Client: The site on this target is chemically mixed. Greasy, proline-rich loop lies beside positive and negative side chains and exposed loop backbone, so a binder needs flat nonpolar surface, matched charges and hydrogen-bonding groups, each in the right place. The target is N-(5'-phosphoribosyl)anthranilate isomerase from a Bacteroidales bacterium, an enzyme of tryptophan biosynthesis. The binder is a 65-residue helical miniprotein.
Target sequence: MHRGKAMKIKVCGITNNKDIAEISALKPDYLGFIFYPPSPRDVTNRIASLDLSVIPKKTSKVAVFVNESYDSISKIIDRYGFEFVQLHGDESPEFCNKLQRISKIIKAFRIADTLPKNLNEYQDTCDYLLFDSAGKNYGGNGIGFNHLLINEYNGKLPFFLSGGISVDDSSNVKTITHKNLHAVDINSKFEIEPGIKDMEKLKAFFNNMISR
Starting binder, the first current lead: MLDMTEEERRARHRELHARWQAMRAAGDTDSPEMQRLKVELRRLMALFFPDSFATEEEQQEMQQQ

Structure prediction before any mutation:
């Protein structure tokens, strides 16, 4: 009998108490909250009304930012108890390193035709990478082509696989054997509308990913 | 179809982001210019990371381009 490492699941773009409670019952490894007012999934002005206390202790909270100041990030993560900071902008390795002193850092990179040339600059300043597929040139789902590109990654950091993952991608995701693949990150393909999750799709995905 | 390279789009986003932050710090949260900045910032971020930042319509539009 062979025992494989179970793939972790992150659900991002959480905006409301109903979804927090229902998704928490699925026992995700991460829940993501976006602090970027231009985003349709932004929680900047509503985070104070969200009940984060219902989130299981084993589920980590991730705060997502885009080119936000150190002081603003520090205040938000301290006030609301975020264990992880996900940086989706042009944040430098030096900025990541500074934040690493007060949080675990996920640095996001857009994946299109090639891996970003600057990945090596982040290997010592972050805790995780996140590879976010653009999706355009990758057939019926982005994971097929991103699977090939991701096998070219030879750094040391673990990574999240993200970008247009849907319930139909469950079996393809489970075939990925890269030693640094830490988790899948799901968001927009599991929504009724931006910021409102589709629980039937989420339940199906979690069931598919647990079944081996 | 956009005429800019990805690096030019990132530079544009940084420029608009700085202007948006300055306007917020000055207390402007609702002016027509602020509304236009937020839309343009969102559209640029949606090109980079559609899963987190695009509306459903924008994501479909980008898949076709």

Consultant: One caution first: the structures and the binding outcomes here are all computed, with no measured affinities behind them. In the starting model, the binder's first two helices lie against the target's P37, P38 and D90, while the loop after helix 2, from F49 to A54, reaches H88, R110, D132 and S188.

Client: Start with helix 1 and that loop. True or false: the mutant with R to N at position 10 and F to M at position 49 would outperform the current lead in binding the target.

Consultant: False; it is predicted to underperform by a wide margin, so the lead stays. R10 forms a salt bridge with target D90, and N10 only touches it. F49 lies against H88, F109, R110 and D132; M49 loses F109. Losing a charge pair and an aromatic ring probably both matter, but the pair can't be separated.

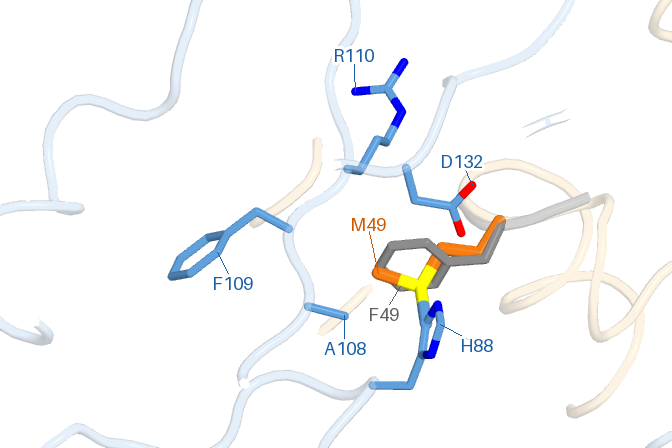
F to M at position 49 near target H88, F109, R110 and D132, with the old side chain gray, the new one orange and the target blue. Here and below, any dashes link polar atoms that lie close in one sampled model; only those that persist from model to model count as bonds in the text.

Client: Would F to M at position 48, the end of helix 2, with S to Y at position 52 in the loop, strengthen how the binder grips the target?

Consultant: Yes, the model expects stronger binding, and this mutant becomes the current lead. S52 offers only backbone hydrogen bonds to S39 and R41. Y52 keeps those, and its side chain adds hydrogen bonds to K10, Q86 and D185 and contact with C12, I34, V64 and H88. M48 keeps its backbone bond to R110 and now touches that residue too. Tyrosine, both aromatic and polar, plausibly suits this mixed pocket, though M48 may contribute.

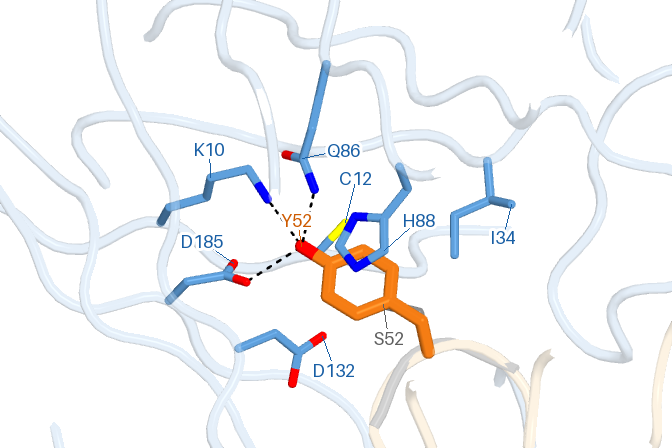
S to Y at position 52 among target K10, C12, I34, Q86, H88 and D185.

Client: Would E to A at position 6 in helix 1, with F to W at position 49, hurt how this binder sticks to the target?

Consultant: Yes, it's predicted to hurt, and the lead is unchanged. W49 actually gains contacts, with A108, F109 and the backbone of H88. But A6 has no charge, so the salt bridge from E6 to R110 disappears. That loss may outweigh the larger ring's gains, or the ring itself may fit poorly; the contacts don't settle it.

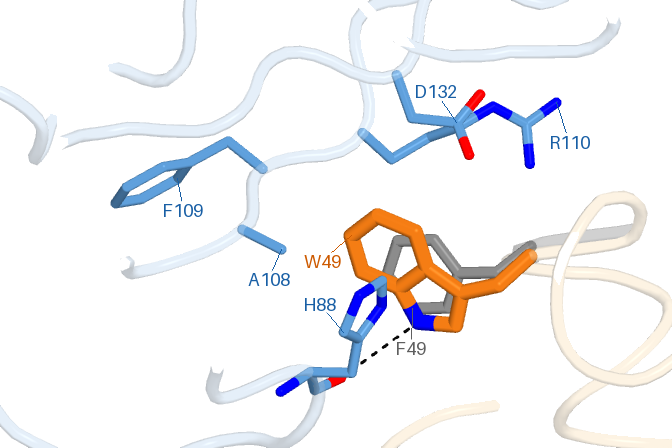
F to W at position 49 beside target H88, A108, F109, R110 and D132.

Client: Is the pair F to R at position 49 and D to T at position 51, both in the loop, tolerated without loss of affinity?

Consultant: No, a large loss of affinity is predicted, and the lead stands. R49 still touches H88 and R110 but loses D132, and it sets a positive charge beside R110, which likely repels it. T51 keeps its backbone bond to N187 but loses D51's side-chain hydrogen bonds to S188. Either change could be responsible.

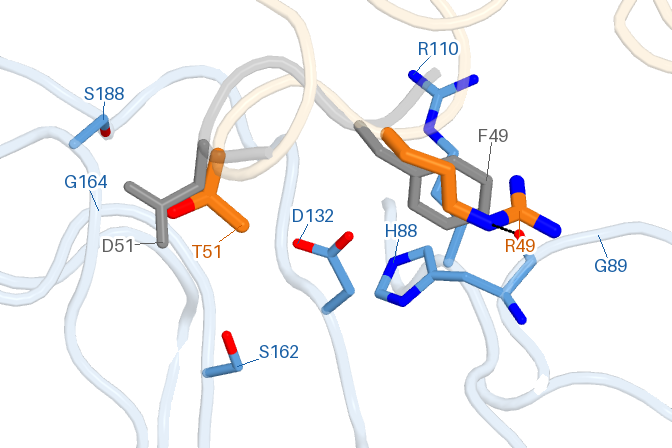
F to R at position 49 and D to T at position 51, near target H88, R110, D132, G164 and S188.

Client: What does H to I at position 17 in helix 1, with Y to Q at position 52, do to the strength of the complex?

Consultant: Nothing notable, by prediction, so the lead is kept. I17 still rests against N67. Q52 gives up K10, Q86 and most of the nonpolar contacts, yet keeps I34, D185 and the backbone bonds to S39 and R41. Glutamine can still hydrogen-bond, which may be why the model tolerates it here.

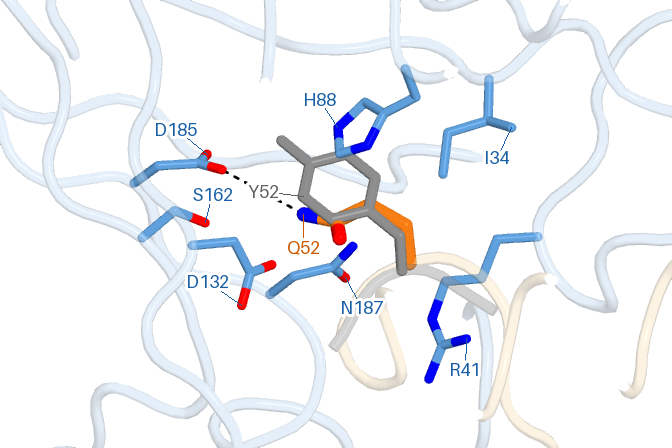
Y to Q at position 52 near target I34, R41, H88 and D185.

Client: May I ask whether the mutant with Y to D at position 52 and A to Q at position 54 binds the target less or more avidly than the current lead?

Consultant: Less avidly, the model predicts, and the lead holds. D52 gains a hydrogen bond to N187 but loses those to K10, Q86 and D185, and its negative charge sits close to D132. That repulsion is a likely cost. Q54 keeps A54's backbone bond to R41, so its contacts show no obvious harm.

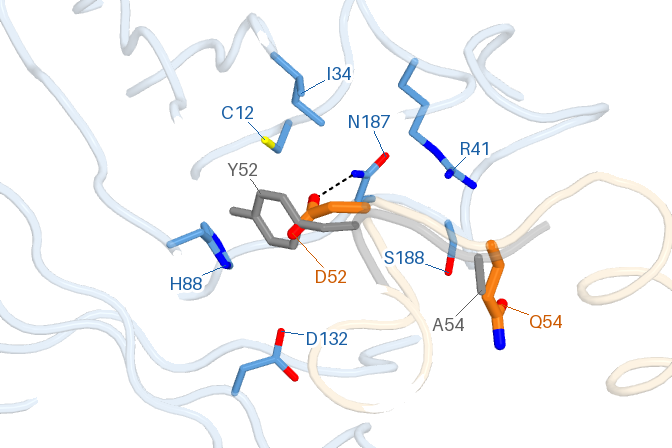
Y to D at position 52 and A to Q at position 54, near target I34, R41, H88, D132 and N187.

Client: True or false: the mutant with L to G at position 47, near the end of helix 2, and F to Y at position 49 would outperform the current lead.

Consultant: False; the two are predicted to tie, and the lead remains. L47 hardly reaches R110, and neither does G47. Y49 keeps F49's contacts with H88, R110 and D132, presumably because it keeps the aromatic ring.

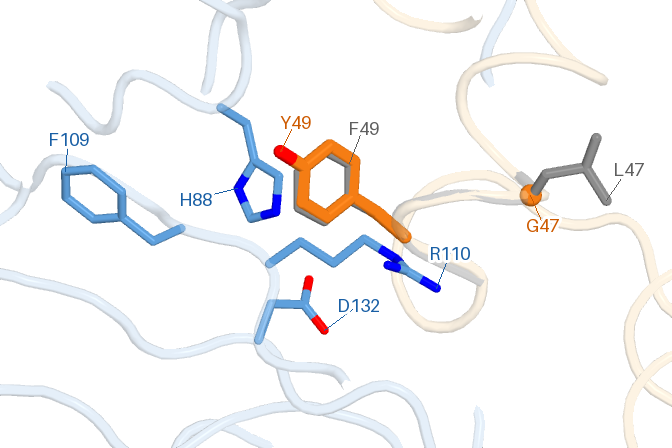
L to G at position 47 and F to Y at position 49, near target H88, F109, R110 and D132.

Client: Would R to F at position 42 in helix 2, with Y to Q at position 52, strengthen the grip?

Consultant: No, it's predicted to weaken the grip severely, so the lead stays. F42 still covers P38 and P40 and adds S39, so the contacts don't explain the drop. Q52 keeps D185 but loses K10, Q86 and I34. The same Q52 came out level beside I17, which casts suspicion on losing R42, without proving it.

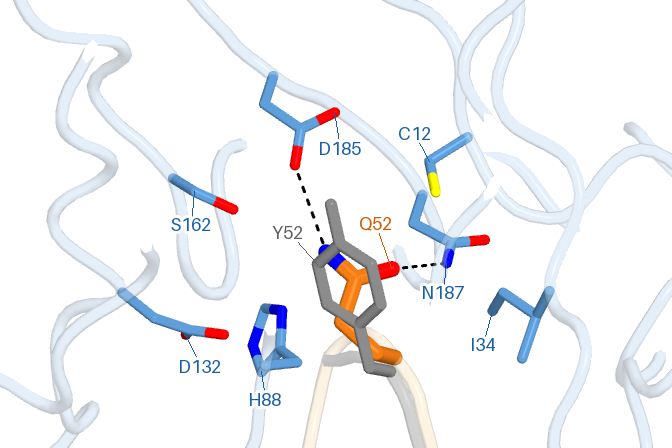
Y to Q at position 52 near target C12, I34, H88, D185 and N187.

Client: Would F to L at position 49, with A to L at position 54, hurt how this binder sticks to the target?

Consultant: Yes, badly, according to the prediction; the lead is retained. L49 touches H88 but no longer R110 or D132. L54 keeps the backbone bond to R41. The smaller, non-aromatic side chain at 49 is the likelier problem, though L54 isn't cleared.

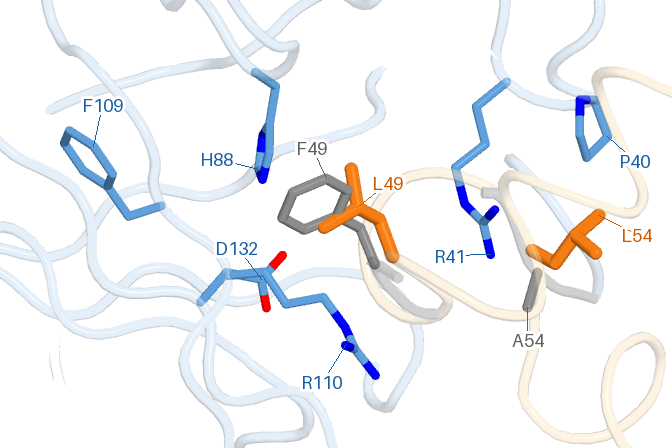
F to L at position 49 and A to L at position 54, near target P40, R41, H88, R110 and D132.

Client: Is R to N at position 14 in helix 1, with Y to I at position 52, tolerated without loss of affinity?

Consultant: No, some affinity is lost in the prediction, and the lead carries on. N14 trades R14's salt bridge with D90 for hydrogen bonds to D90 and N67. I52 still meets I34 and H88, but its nonpolar side chain can't replace the hydrogen bonds to K10, Q86 and D185. Both losses are plausible causes.

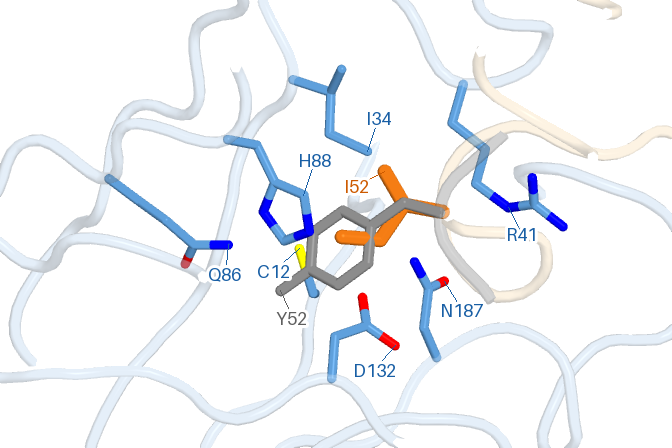
Y to I at position 52 near target C12, I34, Q86 and H88.

Client: What does R to N at position 10, with D to T at position 51, do to the strength of the complex?

Consultant: It weakens it, the model says, and the lead doesn't change. N10 is almost out of touch with D90, and its salt bridge is gone. T51 loses G163 but keeps its bonds to N187 and S188. The missing charge pair is therefore the clearer suspect, though not an isolated one.

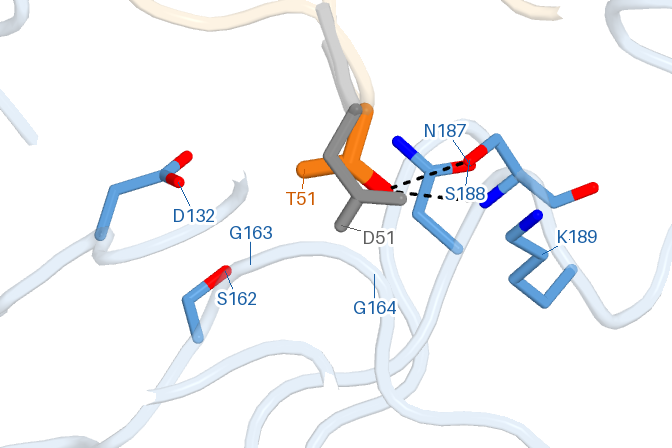
D to T at position 51 near target G163, G164, N187 and S188.

Client: Does the mutant with W to F at position 20 in helix 1 and E to D at position 58 in helix 3 bind less or more avidly than the current lead?

Consultant: More avidly, by prediction, so it becomes the new current lead. W20 touches P37 and P38; F20 keeps only P37, while K38 now reaches P38 and R24 pairs with E68. A smaller ring may simply fit better against the prolines. Position 58 has no steady target contact before or after, and the contacts don't fully explain the gain.

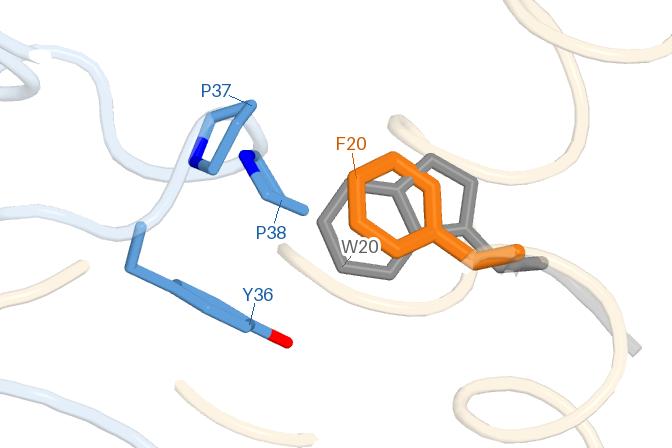
W to F at position 20 beside target Y36, P37 and P38.

Client: True or false: the mutant with E to D at position 6 and Q to E at position 60 in helix 3 would outperform the current lead.

Consultant: False; a tie is predicted, and the lead stays put. D6 keeps the salt bridge with R110, as expected when the negative charge is preserved. Position 60 has no steady target contact with either residue.

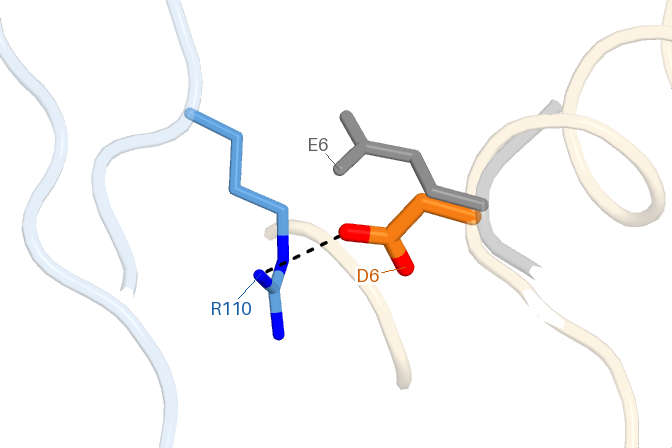
E to D at position 6 facing target R110.

Client: Would F to L at position 49, with D to I at position 51, strengthen how the binder grips the target?

Consultant: No, the predicted grip is far weaker, and the lead is kept. L49 loses R110. I51 keeps G163 and the backbone bond to N187, but a nonpolar side chain can't make D51's hydrogen bonds to G164 and S188. Both changes probably cost something.

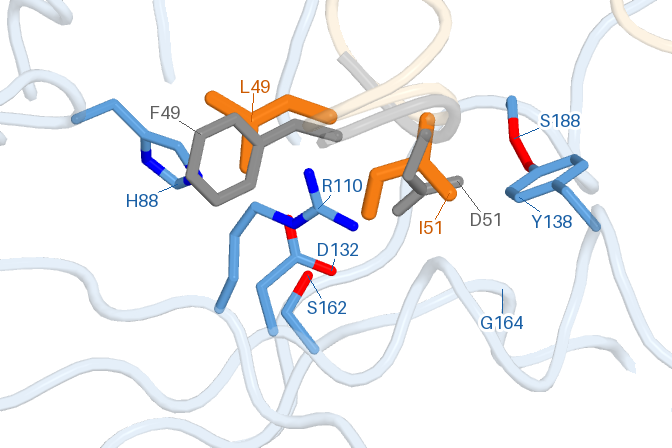
F to L at position 49 and D to I at position 51, near target H88, R110, D132, G164 and S188.

Client: Would M to L at position 1, the chain start, with L to A at position 47, hurt binding?

Consultant: No, likely no real effect in the model; the lead remains. Position 1 has no steady target contact, and position 47 only grazes R110 with either side chain, so there is little to lose.

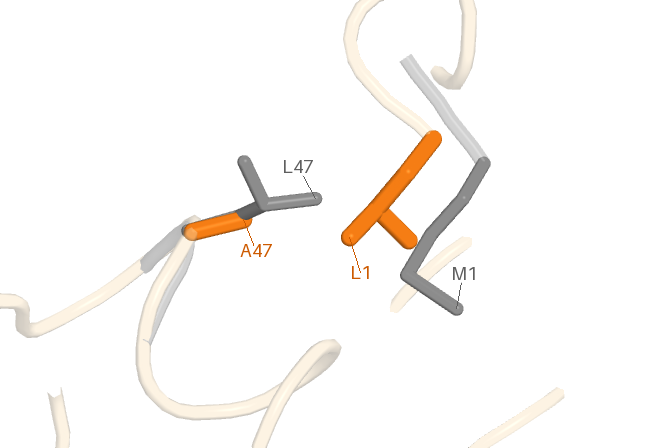
M to L at position 1 and L to A at position 47, with no target residue close enough to be drawn.

Client: Is M to E at position 48, with F to L at position 53 in the loop, tolerated without loss of affinity?

Consultant: No, a large loss is predicted, and the lead stands. E48 still touches R110, but the backbone bond there is gone. L53 keeps Y36 and S39 and loses V66 and H88. Losing an aromatic ring from this nonpolar contact is a plausible cause, but the two changes can't be untangled.

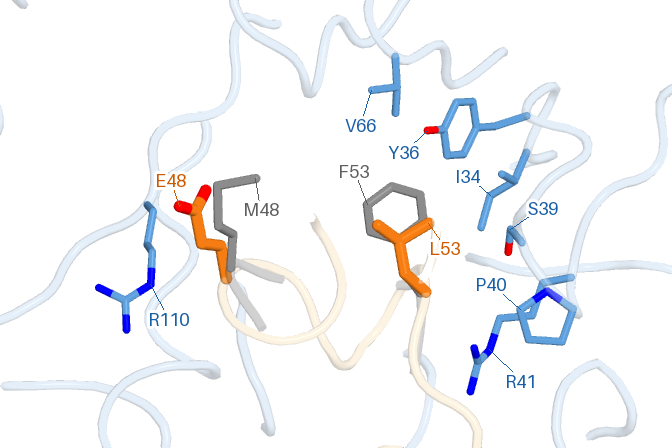
M to E at position 48 and F to L at position 53, near target Y36, S39, V66 and R110.

Client: What does D to T at position 30, in the loop between helices 1 and 2, with K to A at position 38 in helix 2, do to the strength of the complex?

Consultant: Nothing notable is expected, so the lead is unchanged. Position 30 has no steady target contact. A38 still touches P38, and F20 now does too, which fits a contact that doesn't depend on lysine's charge.

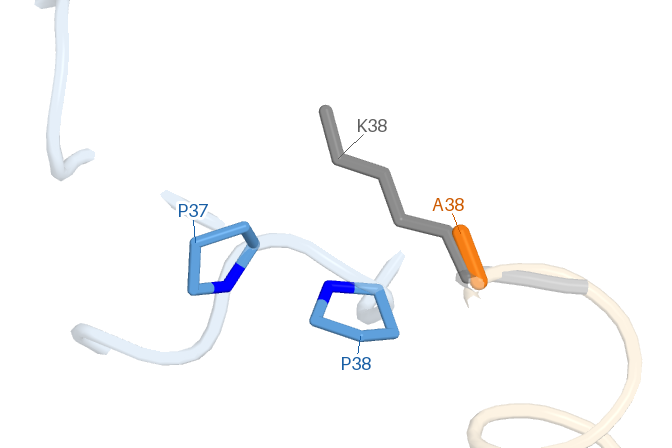
K to A at position 38 beside target P37 and P38.

Client: Which design stands at the end?

Consultant: The one carrying M48, Y52, F20 and D58, predicted to bind better than the start.
Final binder: MLDMTEEERRARHRELHARFQAMRAAGDTDSPEMQRLKVELRRLMALMFPDYFATEEDQQEMQQQ

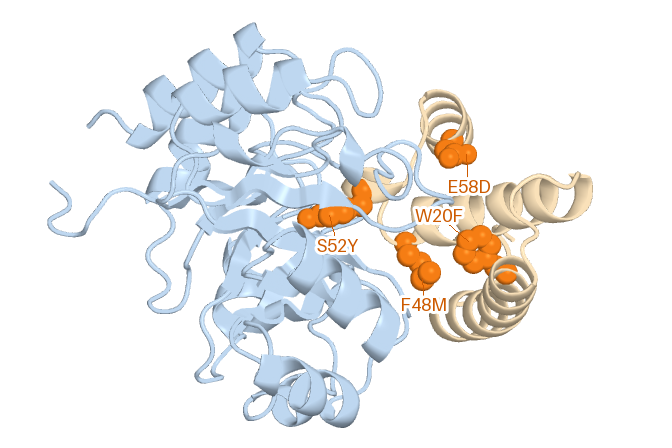
The whole final complex, target pale blue and binder pale orange, with side chains that differ from the start as orange spheres.

Client: So what does this target want from a binder?

Consultant: The predictions favor an aromatic ring at 49, against H88, R110 and D132. F and Y hold up, W is doubtful, and M, L and R all appear in much weaker mutants, though always beside a second change. At 52, Y gives the richest contacts; Q can pass, while D and I look poor. Keep D51 for its hydrogen bonds to the loop around S188, and F53 for Y36, V66 and H88, though neither was tested alone.

On the helices, keep a negative charge at 6 for R110 and positive ones at 10 and 14 for D90. F at 20 appears to suit the prolines, and R42 is best left alone. Positions 38 and 47 look free to vary. Avoid placing negative charge near D132, positive charge near R110, or small nonpolar side chains where the loop needs a ring or a hydrogen bond.